Target: BACON domain-containing protein from Bacteroidota.

Target sequence: MIKRIKKNKLNMTVFLFILSLFASCGPSDNFGYPSKIVFGREGGTRICSGTSSCYVVEITNYNGDGKTSQALTLDSLEVTYDWLTIKSKRPNRMQLEMTAAPNHTGKRRTLYVHGMVNNDAAEIKVVQY

Starting binder sequence: QPRKPSWSTLWREAMRAVRELNGGMSEEENEAYRRAFARMGRRELRKELRRLQRELARARRAS

Predicted complex (target, then binder):
């Protein structure tokens, strides 16, 4: 494991404070992705586009349960969790193909999608009636 | 608020922790850590994050 630890000084305290401020000011445009996508009861497939490529995609529920993508090839990603499937493939990892299964539960349901970009993530709330 | 942190939450916290411990990182270092953490499952990543947080706490006490 690569381990590079600087000797801690007063600079470390100031650095940590500055980092906490930047952490609260994450990307304002969600890397170009919509913050919410809605599917009707019948489900279907929609293309969700941003301005940055995702190299890992995660689907979770409200409790933090979920799945992360596995690469089907060097240039494709796919993940299925519960009622939602997400695919992303060459040549444009800035597009997430989202497929929702029909909703037979009689209740509105929600999953959360995170697309990893650099050291951060786009967050997309996916709601289905 | 989620009952437990998701993989992506743990991953972002781990990346933040290593950047803090190293006082910044080159792009090569960032990519190496991204790949290393991305290979870990949620449980393994949570354990690694706890280790990093203990190192951060230790480093702060030494400053």
């Amino acid at each position: 494991m690569i381990k590079r630890i600087k000797k801690n000084k007063l600079n470390m305290t100031v650095f940590l404070f500055i980092l906490s401020l930047f952490a609260s000011c994450g990307p304002s445009d969600n890397f170009g992705y919509p913050s919410k996508i809605v599917f009707g009861r019948e489900g279907g497939t929609r293309i969700c586009s941003g301005t940055s490529s995702c190299y890992v995609v995660e689907i979770t529920n409200y409790n933090g349960d979920g799945k992360t993508s596995q690469a089907l090839t060097l240039d494709s990603l796919e993940v299925t969790y519960d009622w939602l499937t997400i695919k992303s493939k060459r040549p444009n990892r800035m597009q997430l193909e989202m497929t929702a299964a029909p909703n037979h539960t009689g209740k509105r349901r929600t999953l959360y999608v995170h697309g990893m970009v650099n050291n951060d993530a786009a967050e997309i709330k996916v709601v289905q009636y | 608020q989620p009952r437990k942190p998701s993989w992506s939450t743990l991953w972002r916290e781990a990346m933040r922790a290593v950047r803090e411990l190293n006082g910044g990182m080159s792009e090569e270092e960032n990519e190496a850590y991204r790949r290393a953490f991305a290979r870990m499952g949620r449980r393994e990543l949570r354990k690694e994050l706890r280790r990093l947080q203990r190192e951060l706490a230790r480093a702060r006490r030494a400053s």

All structures were predicted, and every binding outcome was computed from their interfaces rather than measured.

## Mutant 1

G24P ranked worse than the starting design, which remained the baseline. Binder G24, in a loop, had only grazed target F15, and proline made no lasting contact. Proline may have restricted a turn that benefited from glycine's flexibility.

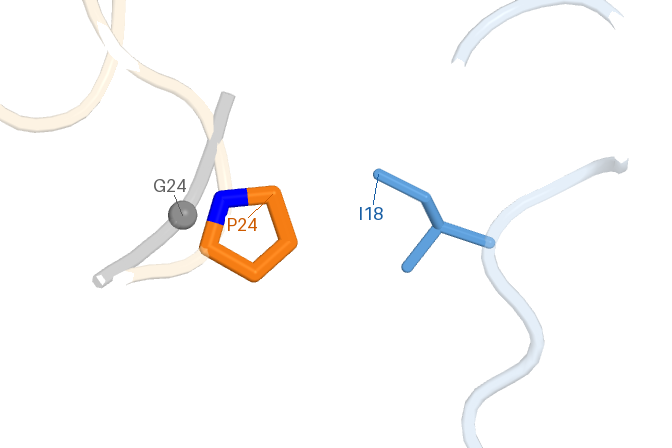
G24P near target I18, with the old binder overlaid on the new pose; close-ups show old side chains in gray, new ones in orange and target residues in blue. In every panel, a dashed line is a polar contact in that particular model; the discussion ignores those that don't recur across predictions.

## Mutant 2

W11Q+M15Y+Y33W was predicted to impair binding and was discarded. In binder helix 1, W11 had rested against target Y55, M116 and N119, whereas glutamine reached only M116. Binder Y15 lay closer against target N119 than methionine had, but W33 in helix 2 lost its predecessor's contact with target I2. The binder moved, and its residues 7 and 8 left target M116. Losing the broad indole ring was a plausible cause, although no mutation was isolated.

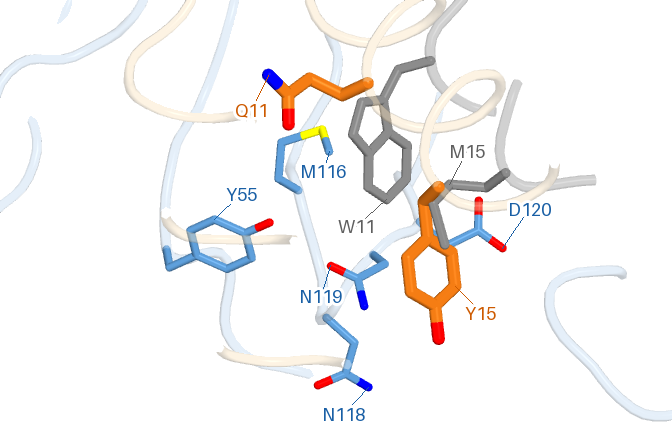
W11Q and M15Y beside target Y55, M116, N118, N119 and D120.

## Mutant 3

With W11L+E29Q+Y33M, the modelled interaction became much weaker, and the mutant was dropped. It could not be placed reliably on the target. Binder E29 had made no regular contact, and Y33 had met only target I2. Leucine, though hydrophobic, may have been too small to replace tryptophan across target Y55, M116 and N119.

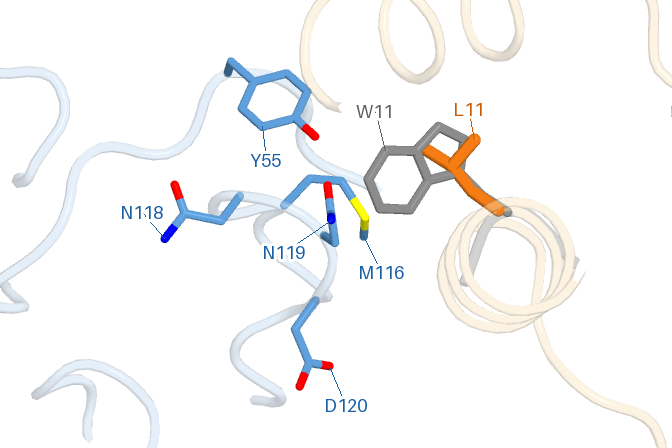
W11L overlaid on the baseline pose, near target Y55, M116 and N119.

## Mutant 4

P2A+R34K+E55D ranked far worse and was not kept. Its position on the target was uncertain. Binder P2 had been peripheral and E55 outside the interface, but R34 in helix 2 had lain against target Y55 and N118, hydrogen bonding to the N118 backbone and to N119. Lysine retains the charge but lacks the flat guanidinium group with its several donors, making R34K the likeliest contributor.

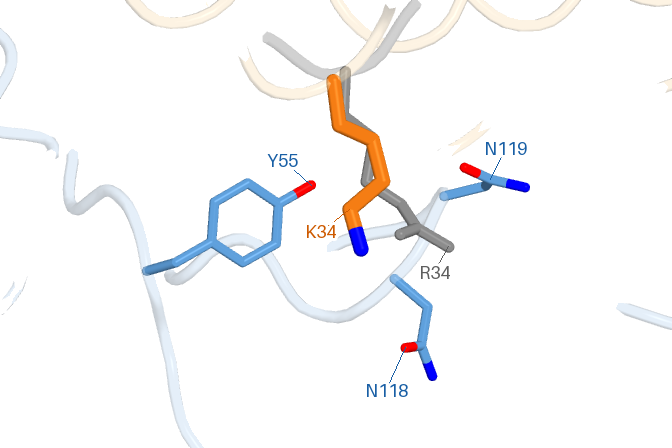
R34K beside target Y55, N118 and N119.

## Mutant 5

Predicted binding was reduced by Q1E+R19K+E48D, so the baseline stood. The binder's N-terminal Q1 had formed a backbone hydrogen bond to target Y62, while glutamate merely brushed Y62 and N63 in an altered pose. Binder K19 lost arginine's marginal contact with target N119, and position 48 stayed clear of the target. These small differences did not identify a cause.

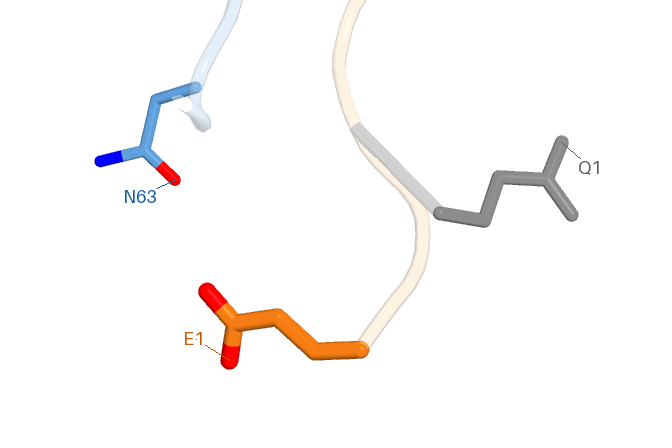
Q1E near target N63, with the old binder overlaid on the new pose.

## Mutant 6

N30G alone was predicted to impair binding severely and was rejected. Binder N30, in helix 2, had hydrogen bonded to target N119, and without it no dependable binding mode emerged. Glycine removes the amide and also tends to destabilize helices, so either effect could have been responsible.

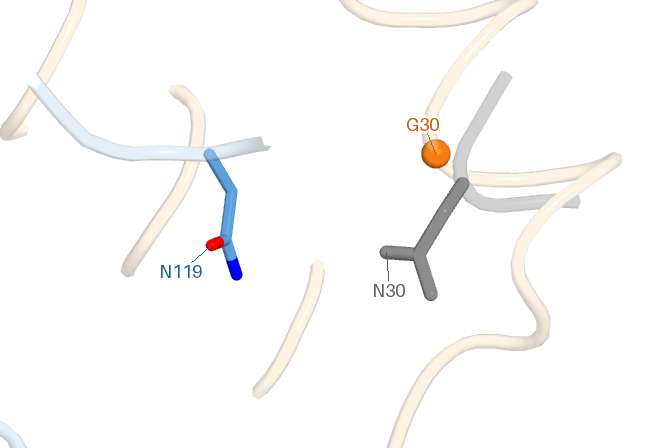
N30G beside target N119.

## Mutant 7

E20M ranked worse and was set aside. Neither side chain at this helix 1 position consistently touched the target. The binder shifted, adding a hydrogen bond from its S8 to target H114 and a salt bridge from its R12 to target E123. The contacts therefore did not explain the decline.

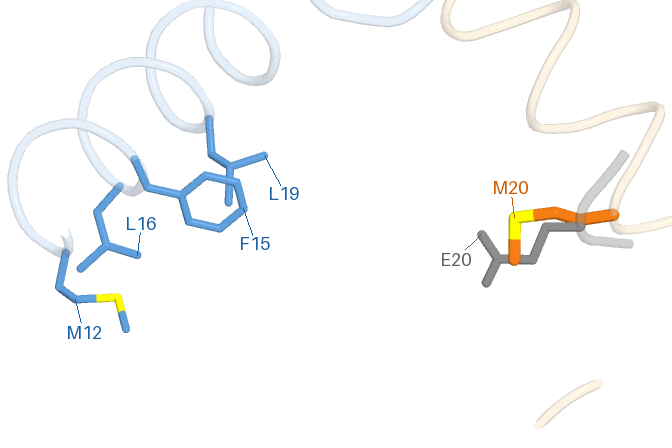
E20M with target M12, F15, L16 and L19.

## Mutant 8

R12L+E20D+M40D greatly weakened the modelled interaction and was not carried forward. No trustworthy placement was obtained. Of the three binder residues, only R12 had engaged the target, lying along D120 and A121 and forming a salt bridge with D120. Leucine cannot pair with a carboxylate, which may explain the result, although the new aspartates could also have disturbed the fold.

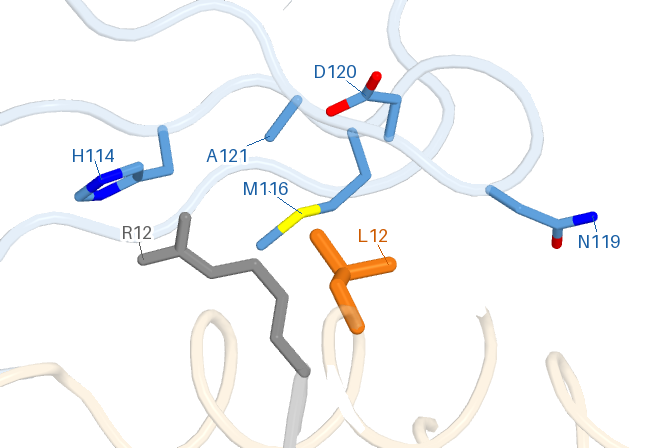
R12L near target H114, M116, D120 and A121.

## Mutant 9

R3P+W7F+S8A was predicted to improve binding greatly and became the baseline. At the start of binder helix 1, F7 preserved tryptophan's contacts with target V56, T68 and M116 and also settled against E58. Binder A8 gave up serine's side-chain hydrogen bond to target E58 and its contact with M116, but stayed against H114. Both positions kept their backbone hydrogen bonds to E58. Binder P3 lost arginine's faint contacts with target Y62 and N63.

The binder repositioned, losing the bond from its Q1 to target Y62, while its W11 gained contact with target D120 and hydrogen bonds to the N118 and D120 backbones. Smaller side chains may have let the helix seat better against the target's strands, and proline may have stiffened the N-terminal loop, but their contributions were not separated.

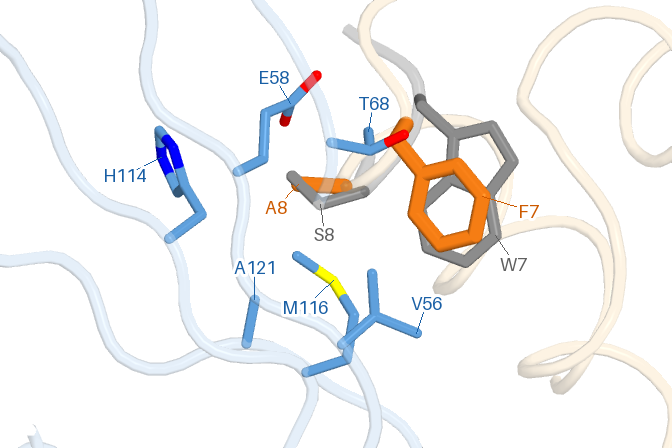
W7F and S8A against target V56, E58, T68, H114 and M116.

## Mutant 10

A8E ranked far worse, and alanine was retained. The mutant had no well-defined pose. Binder A8 had sat against target H114 with its backbone bonded to E58. Glutamate probably crowded a site that had accommodated serine and alanine, while bringing negative charge close to target E58.

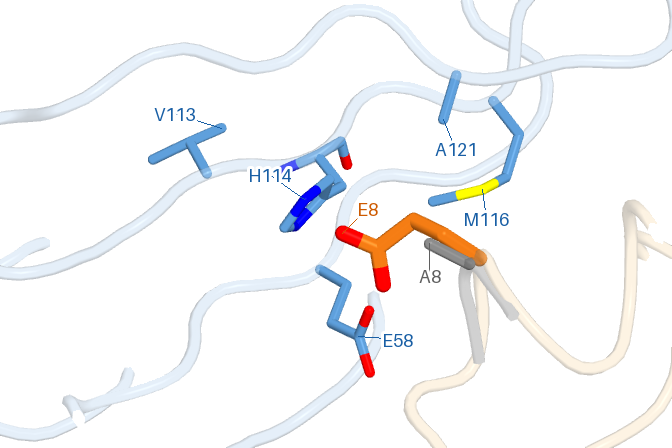
A8E overlaid on the baseline pose, near target E58, H114 and M116.

## Mutant 11

Predicted binding fell sharply with W11F+M15Q+L21V, which was discarded. Its placement was unreliable. Binder W11 had covered target Y55, M116 and D120 and hydrogen bonded to the N118 and D120 backbones, while M15 had rested on target N119. Binder L21 had no regular contact. Phenylalanine is aromatic but smaller and lacks the indole NH, a plausible liability, although the other mutations may have contributed.

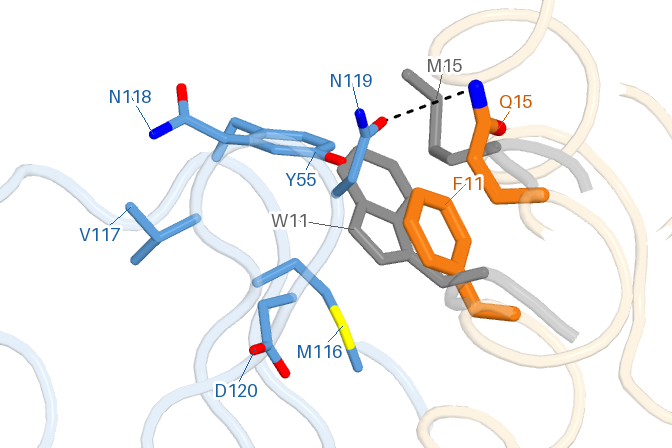
W11F and M15Q beside target Y55, M116, N118, N119 and D120.

## Mutant 12

L56Y left predicted binding essentially unchanged and was not adopted. Although the pose moved, neither leucine nor tyrosine at this site in binder helix 3 engaged the target persistently, consistent with a position that tolerated the larger ring.

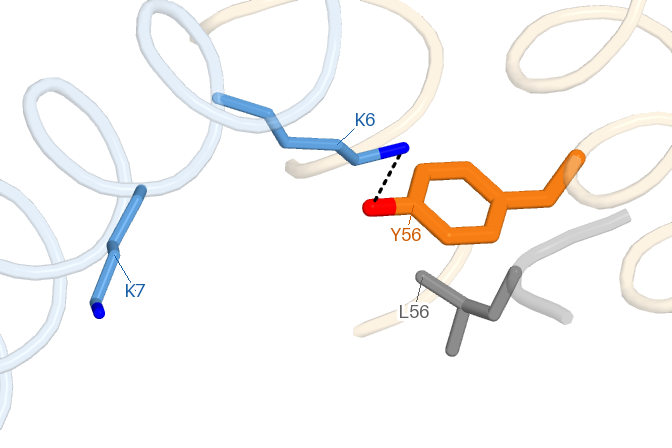
L56Y with target K6 and K7.

## Mutant 13

R19E strengthened the modelled interaction and joined the baseline. The binder shifted, but neither side chain at this helix 1 position held a contact with the target. Reversing the charge may have altered electrostatics within the arginine-rich binder; the contacts themselves offered no explanation.

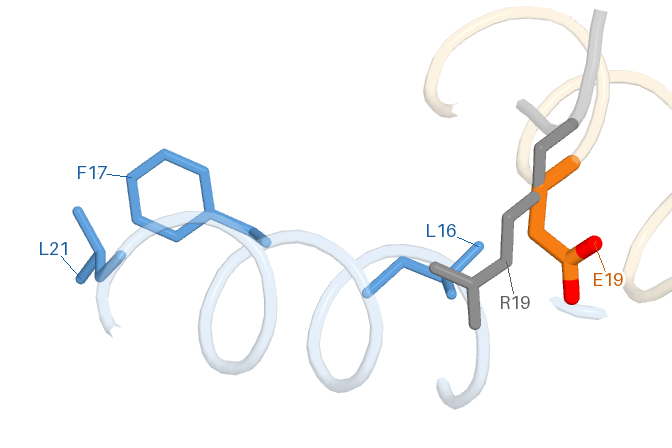
R19E with target L16, F17 and L21.

## Mutant 14

E20I+E31A+R34F ranked far worse and was rejected. The prediction gave no credible arrangement of the two chains. Binder E20 had been outside the interface, but E31 had leaned on and hydrogen bonded to target Y55, and R34 had linked target Y55, N118 and N119. Alanine and phenylalanine cannot form side-chain hydrogen bonds, so helix 2 probably lost much of its polar attachment.

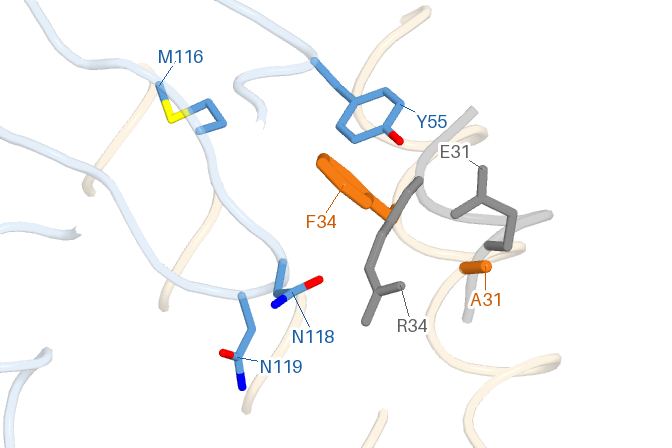
R34F and E31A beside target Y55, M116, N118 and N119.

## Mutant 15

Predicted binding was improved by S6T+R42K, and both mutations entered the baseline. Just before binder helix 1, S6 had skimmed target E58, and threonine extended this light contact to T60, G64 and H114. In binder helix 3, K42 kept the hydrogen bond that arginine had been making to the target G64 backbone. In the adjusted pose, binder P3 met target N63, while binder K4 met G64 and formed a salt bridge with D65, as it had in the starting design. A better-seated N-terminal loop may explain the gain, which could not be assigned to either mutation.

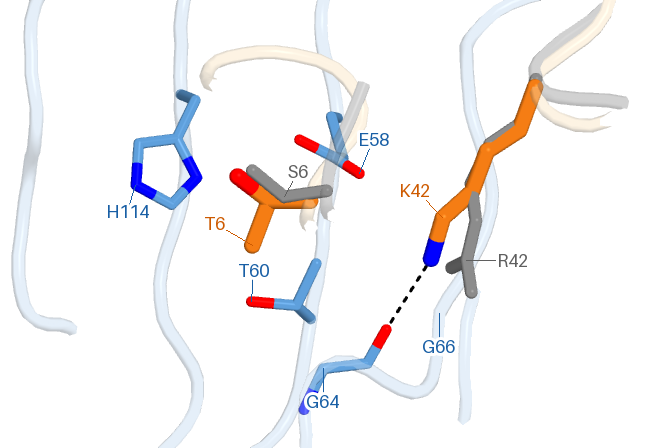
R42K and S6T near target E58, T60, G64 and H114.

## Mutant 16

E31K was predicted to impair binding and was not kept. Binder E31 had lain against target Y55 and hydrogen bonded to it, whereas lysine scarcely reached it. Binder R34 gained a hydrogen bond to Y55 but lost the one to the target N118 backbone, and binder K4 left target G64. Unlike glutamate, lysine cannot accept a hydrogen bond from the tyrosine hydroxyl, and its charge may have displaced the nearby R34.

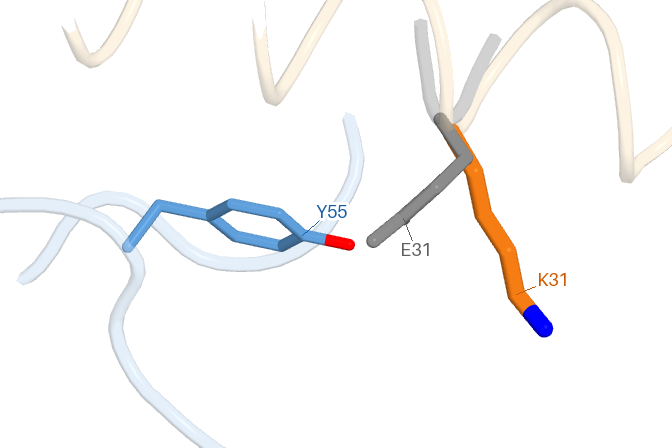
E31K beside target Y55.

## Final design and target preferences

Mutant 15 was the best design overall. It carried R3P+S6T+W7F+S8A+R19E+R42K, ranked far better than the start and had a confidently predicted interface.

Final binder sequence: QPPKPTFATLWREAMRAVEELNGGMSEEENEAYRRAFARMGKRELRKELRRLQRELARARRAS

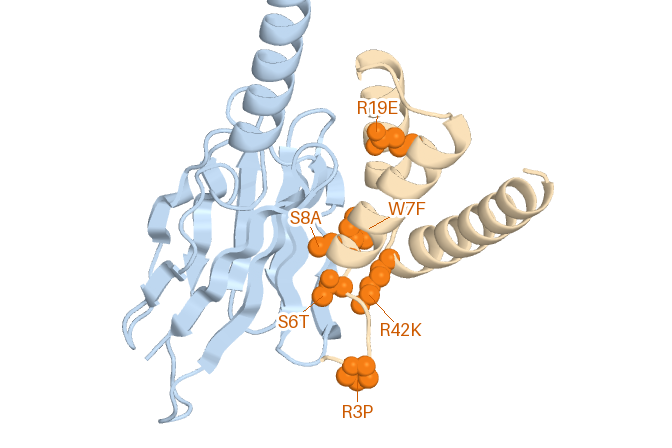
The final complex, with the target in pale blue, the binder in pale orange and side chains that differ from the start as orange spheres.

The predictions favored a binder whose first helix met the target's strands with its backbone bonded to target E58. Binder position 7 suited an aromatic ring over target V56, T68 and M116, with phenylalanine in the best design, and position 8 needed a small side chain against target H114. Tryptophan was favored at position 11, spanning target Y55, M116 and D120, and arginine at position 12, pairing with D120. All replacements at these last two sites ranked worse, though always alongside other mutations.

On helix 2, the predictions favored hydrogen-bonding side chains: binder N30 for target N119, E31 for target Y55, and R34 for target Y55, N118 and N119. At the other edge, binder P2 and P3 rested on target N63, K4 paired with target D65, and K42 bonded to the target G64 backbone. Glutamate was preferred to arginine at binder position 19 despite making no lasting contact.

Single mutations argued against glutamate at binder position 8, methionine at 20, proline at 24, glycine at 30 and lysine at 31. Combined mutants suggested, less firmly, avoiding smaller residues at position 11 and the loss of arginine at 12 or 34.